# Binding the strand surface of a sulfate adenylyltransferase

A tyrosine on one strand of the target, a sulfate adenylyltransferase from Pseudomonadota, lies against two phenylalanines of a 66-residue helical minibinder. Around it are hydrophobic side chains, with charged and polar groups toward the edges.

Target sequence: MASFVLDSSRVCTGSIVIEESTLRARTIKQLFFVWLILAVSITTAGNSGFPPEFLDNIASQFGQRAKQRIIDWQQLIQESKGDSEWQTINAVNAFFNRIDFISDDRHWGQTDYWATPVEMLSTNGGDCEDFSIAKYFTLLELGVPDERLRITYVKALELNQAHMVLAYYETPESEPLILDNLINKIRSASQRSDLLPVYSFNGNNLWMSKERGQGRAIVGGSQRINLWRDLNIRMKQEREGGSSYTAQDMAR

Starting binder: NEEEYLRIIEEYKYEAQEAESLDELIDVFIKYLDEMKELAGDDEDADDFKEELFDAFLEQVDELYQ

In silico complex, binder last:
Amino acid sequence: MASFVLDSSRVCTGSIVIEESTLRARTIKQLFFVWLILAVSITTAGNSGFPPEFLDNIASQFGQRAKQRIIDWQQLIQESKGDSEWQTINAVNAFFNRIDFISDDRHWGQTDYWATPVEMLSTNGGDCEDFSIAKYFTLLELGVPDERLRITYVKALELNQAHMVLAYYETPESEPLILDNLINKIRSASQRSDLLPVYSFNGNNLWMSKERGQGRAIVGGSQRINLWRDLNIRMKQEREGGSSYTAQDMAR
Amino acid sequence: NEEEYLRIIEEYKYEAQEAESLDELIDVFIKYLDEMKELAGDDEDADDFKEELFDAFLEQVDELYQ
Repeated sequence: MASFVLDSSRVCTGSIVIEESTLRARTIKQLFFVWLILAVSITTAGNSGFPPEFLDNIASQFGQRAKQRIIDWQQLIQESKGDSEWQTINAVNAFFNRIDFISDDRHWGQTDYWATPVEMLSTNGGDCEDFSIAKYFTLLELGVPDERLRITYVKALELNQAHMVLAYYETPESEPLILDNLINKIRSASQRSDLLPVYSFNGNNLWMSKERGQGRAIVGGSQRINLWRDLNIRMKQEREGGSSYTAQDMAR
Repeated sequence: NEEEYLRIIEEYKYEAQEAESLDELIDVFIKYLDEMKELAGDDEDADDFKEELFDAFLEQVDELYQ
């Protein structure tokens, strides 16, 4: 088994490593070019994204880089339409794994808060739950069926820490592929023996799981997870209201 | 053996109250789930008790972060 160097700064429970990067200059140049292309696409796409008022509020509250991250996310969704599921899974995993990441459990008030993709991208922060949730909703929007996706809580054995990943099942019988913020390369569950599954869920279902084999379906489904219900309420409000965010009042 | 399954759940609840983090709570849950699986073997009647154990785990996760 190839040895992975796991950076504990990227697991849940929030050691924070902020990597300042010289890539900002290159990113700005790429964003200027992408902005020109994106402006044309936005004009032709109409209301495929968020209203300008919503984006302006994001910029006002979180800065221009936050607004740009949401625009880049909208562009990912548009550019991935029509791709194969495998291409889509890889593009979504790579997109979120390349976003500047600041895990700050102390900033969230040490409460395990499950952010919407907008909240996660706006703050450029959150722990492993936020990455897995953002990938899940993005894949759903791109047409990956919910029954192929399981948000999976695991124990990262080498780090001795709780962690969350997204499992993708090509078929019900297949070994899942694991989308993980710790490792850019997508690997199968058997190649991730460093992860011990605890439970998993998707839009309606909840499973009690173990490292191998099938999980046990739990009566009541994923609605039994209070954090999941609260997240879905906020997702709905974002699409209906479009203008105000209360991501735990942004760390306070 | 239902009495033993219920004992495992009660011991879980007692120990889980002392967990101060999700990591600790997951460790406690795994410990007692494994104990129940070892006791149960192929006994499908244990499935309801495994679900009851999981219910208690979910409740404690919610309490940990209130």

All structures and outcomes here are computed by a model, not measured. Residues numbered up to 66 are the binder's, and those above 100 are the target's. Each step mutates the current lead and is judged against it.

## Helix 2 and the binder's ends

Step 1, Asn1Met + Glu18Asp + Lys37Glu, leaves predicted affinity essentially unchanged. None of the original residues has a stable target contact, and among the replacements only Glu37, on helix 2, grazes Lys210. The starting design remains the lead.

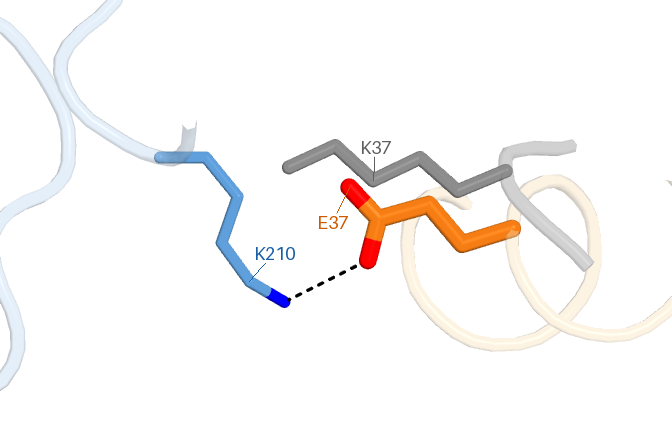
Lys37Glu near Lys210, with the old side chain gray, the new one orange and target residues blue. Only one of the repeated predictions is pictured each time, with dashes for its possible hydrogen bonds; some don't hold up in repeat predictions, and the text doesn't count them.

Ile26Phe, in step 2, is predicted to weaken binding and is dropped. Ile26 on helix 2 rests against Tyr153. The variant cannot be placed reliably, so its contacts offer no explanation.

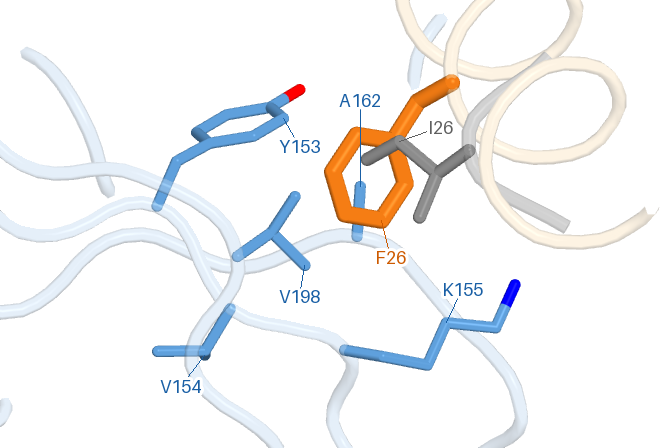
Ile26Phe beside Tyr153, Val154, Lys155, Ala162 and Val198.

With Tyr65Gln in step 3, the modelled interaction gets stronger. Tyr65, at the end of helix 3, lies against Thr111 and Asp112. Glutamine hydrogen-bonds to Asp112 and contacts Leu227, suggesting that a flexible amide suits this polar loop better than a rigid ring. The variant becomes the lead.

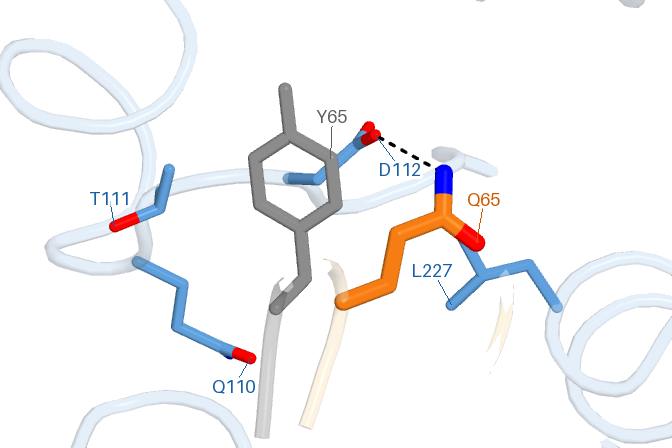
Tyr65Gln with Thr111, Asp112 and Leu227.

## The hydrophobic centre

Predicted affinity is far lower after step 4, Asp27Glu + Ile30Val + Phe54Met. Glu27 loses the aspartate's salt bridge to Lys155, and Val30 meets Val198 instead of Leu196. Phe54 on helix 3 spans Tyr199, Leu206, Met208 and Ile218, whereas methionine keeps only Met208. The binder shifts, bringing Asp23 near the like-charged Asp112. Reduced hydrophobic burial is a plausible cause, though the mutations cannot be separated.

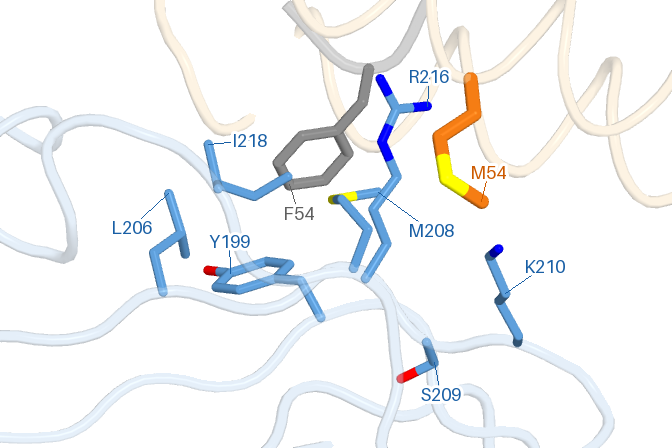
Phe54Met among Tyr199, Leu206, Met208 and Ile218.

Step 5, Leu58Ala, is predicted to weaken binding greatly. Leu58 on helix 3 leans on Arg224, and the alanine variant has no dependable bound arrangement. The leucine's bulk probably helps seat the helix, and it stays.

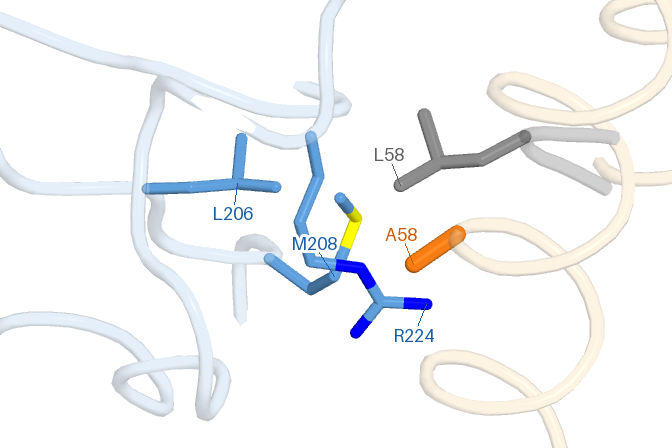
Leu58Ala near Leu206, Met208 and Arg224.

For Phe54Ile + Phe57Gln + Gln65Asn, step 6, the modelled interaction is much weaker. The mutations remove the central ring at 54, make the contact with Val198 and Tyr199 polar, and shorten the amide that reaches Asp112. Any could matter, and the model's placement is too uncertain to say which.

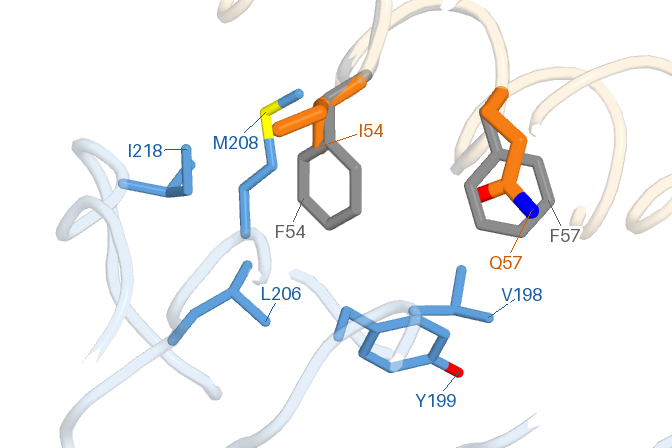
Phe54Ile + Phe57Gln laid onto the earlier design's pose, with Val198, Tyr199, Leu206, Met208 and Ile218.

## The polar margins

In step 7, Asp23Glu lowers predicted affinity. Asp23 on helix 2 touches Gln161 and hydrogen-bonds to the backbone of Ala162. Glutamate still contacts both residues but loses the bond, presumably because the extra methylene carries its carboxylate out of position.

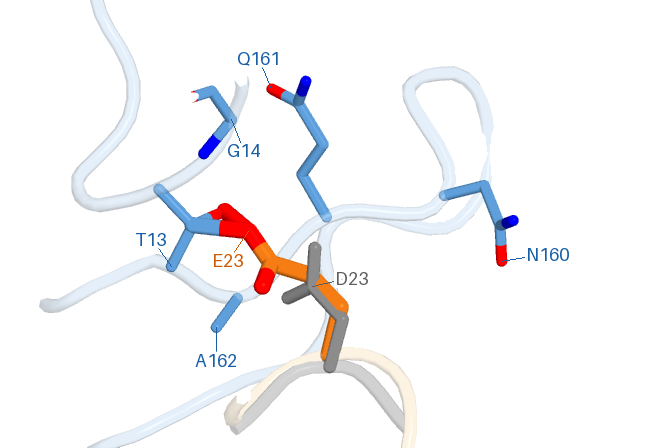
Asp23Glu beside Asn160, Gln161 and Ala162.

Asp48Tyr + Lys50Trp + Glu51Thr, step 8, is predicted to weaken binding. Both helix 3 acids lose their salt bridges to Arg216. Trp50 settles against Met208 and Arg216, but the binder shifts and Phe54 leaves Ile218. The new aromatic contact apparently fails to offset these losses, and the lead is unchanged.

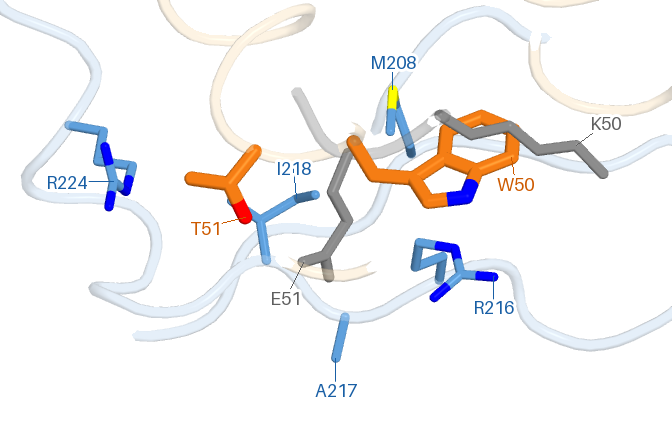
Glu51Thr and Lys50Trp near Met208, Arg216, Ile218 and Arg224.

Step 9 introduces Asp23Asn, and predicted affinity is higher. Asparagine keeps the bond to the Ala162 backbone and adds bonds to Lys155 and the Asn160 backbone. It has aspartate's length but can donate as well as accept hydrogen bonds, which likely explains the better fit. This variant takes over as lead.

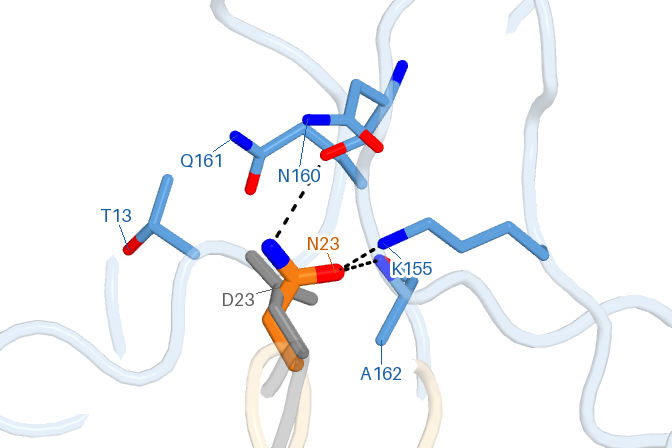
Asp23Asn with Lys155, Asn160, Gln161 and Ala162.

After Asn23Phe + Glu51Tyr + Gln66Ser in step 10, the modelled interaction gets far weaker. Phe23 still lies against Gln161 and Ala162 but forms none of asparagine's hydrogen bonds. Tyr51 trades the Arg216 salt bridge for nonpolar contact with Met208 and Arg216, while position 66 stays clear of the target. Lost polar pairing may be responsible.

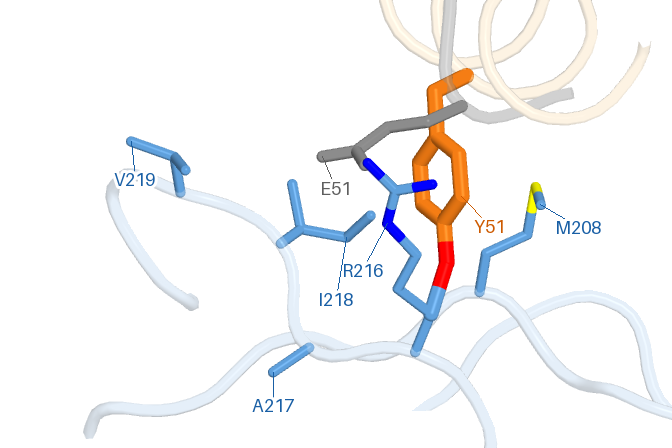
Glu51Tyr beside Met208, Arg216 and Ile218.

Step 11, Asp27Tyr + Asp47Gln + Asp62Ala, is predicted to weaken binding sharply. Tyr27 only brushes Lys155, where aspartate forms a salt bridge, and Asn23 loses its bonds to Lys155 and Asn160. The helix 3 positions, 47 and 62, have marginal contacts before and after. This points toward the Lys155 network without isolating it.

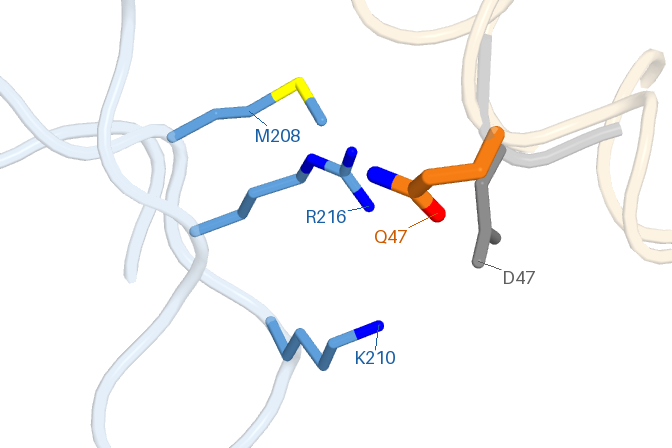
Asp47Gln near Met208, Lys210 and Arg216.

## The helix faces along the strands

Predicted affinity falls with Ile30Ser in step 12. Ile30 on helix 2 sits against Leu196, which serine scarcely reaches. A small polar side chain probably leaves this greasy spot poorly covered, so isoleucine is retained.

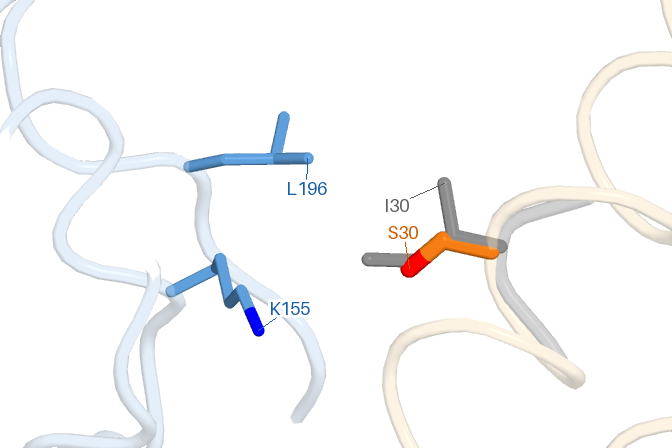
Ile30Ser beside Lys155 and Leu196.

Step 13, Ser21Glu + Ile26Phe + Lys50Leu, is predicted to strengthen binding and supplies the new lead. Where Ile26 makes only glancing contacts, Phe26 nestles among Tyr153, Val154, Lys155, Ala162, Val198 and Tyr199. Glu21, in a loop, has no stable partner, and Leu50 skims Met208 and Arg216. Asp48 and Glu51 lose their Arg216 salt bridges, so these appear dispensable here.

The ring's wider contact is an attractive explanation, yet Ile26Phe alone lowers predicted affinity in step 2. Its value may depend on Asn23, Gln65 or the accompanying mutations.

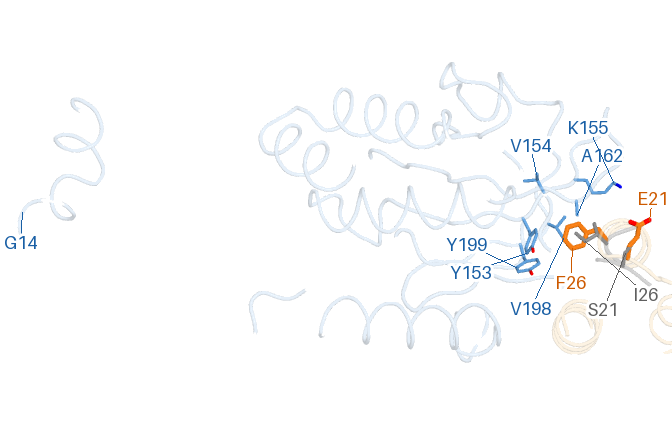
Ile26Phe and Ser21Glu with Tyr153, Val154, Lys155, Ala162, Val198 and Tyr199.

Lys37Arg + Phe54Ile + Leu58Ile, in step 14, gives a much weaker modelled interaction. Lys37 is peripheral, but Phe54 and Leu58 both contact Tyr199. The variant finds no trustworthy placement. Beta-branched isoleucine may fit this face poorly despite being hydrophobic, although neither substitution is tested alone.

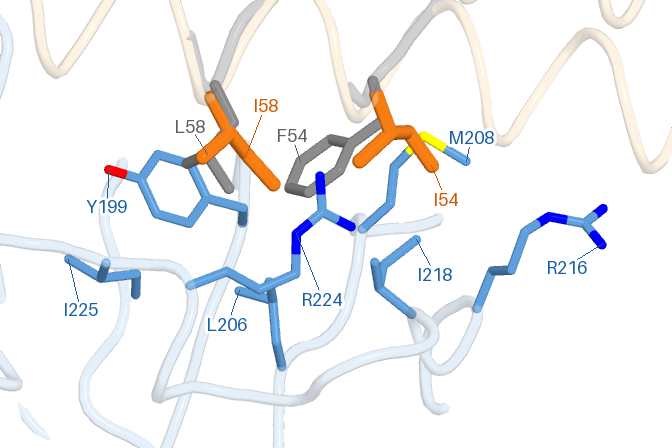
Phe54Ile + Leu58Ile laid onto the earlier design's pose, with Tyr199, Leu206, Met208, Ile218 and Arg224.

In step 15, Leu22Tyr + Leu33Tyr + Gln65Phe leaves predicted affinity far lower. The binder docks differently: position 22 moves from Tyr153 and Ala162 to Leu196 and Val198, and position 33 from Met208 to Ile218. Phe65 ends up by Lys155, without the hydrogen bond that Gln65 makes to Tyr153 in the current lead. Together, the rings seem incompatible with the previous arrangement.

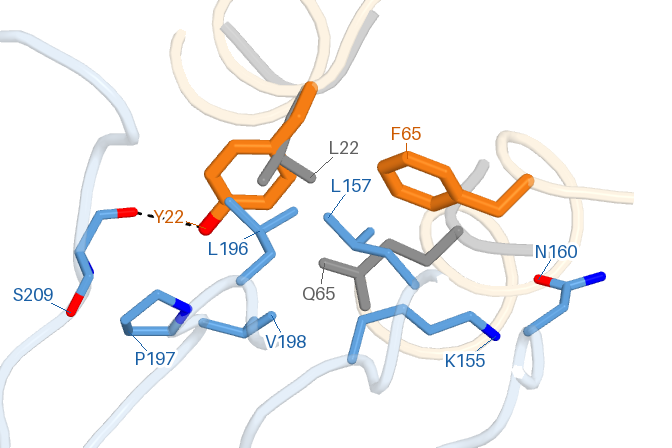
Gln65Phe and Leu22Tyr, with the old binder laid onto the new pose, near Lys155, Asn160, Leu196, Val198 and Ser209.

## What the target asks of a binder

The best design comes from step 13 and carries Ser21Glu + Asp23Asn + Ile26Phe + Lys50Leu + Tyr65Gln. Its interface is confidently modelled, and its predicted affinity is far higher than the starting binder's.

Final binder: NEEEYLRIIEEYKYEAQEAEELNELFDVFIKYLDEMKELAGDDEDADDFLEELFDAFLEQVDELQQ

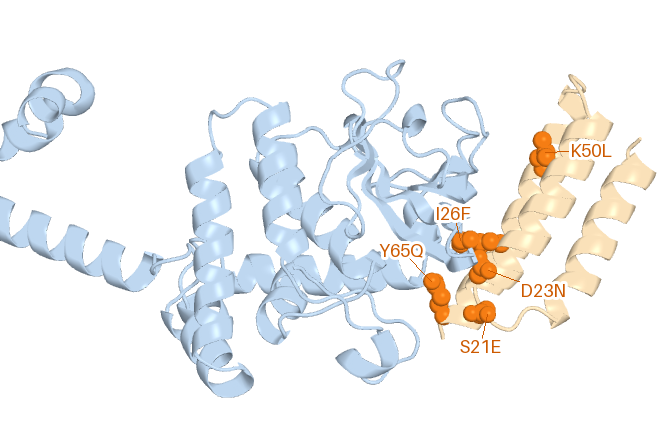
The final complex, with the target pale blue, the binder pale orange and side chains that differ from the start as orange spheres.

The predictions favor a hydrophobic centre, with Phe54, Phe57 and Leu58 around Tyr199 and Ile30 against Leu196. Leu22, Phe29 and Leu33 extend this surface, and phenylalanine suits position 26 in the final background.

At the margins they favor polar side chains of the right length: Asn23 for Lys155 and the Asn160 and Ala162 backbone, Asp27 for Lys155, and Gln65 between Asp112, Tyr153 and Leu227. Asp47 and Asp55 pair with Arg216 and Arg224, though neither is tested alone.

They argue against shrinking positions 30 or 58 and against lengthening the acid at 23. On the evidence of combined mutations, they also disfavor replacing Phe54 or exchanging the polar anchors for aromatic rings.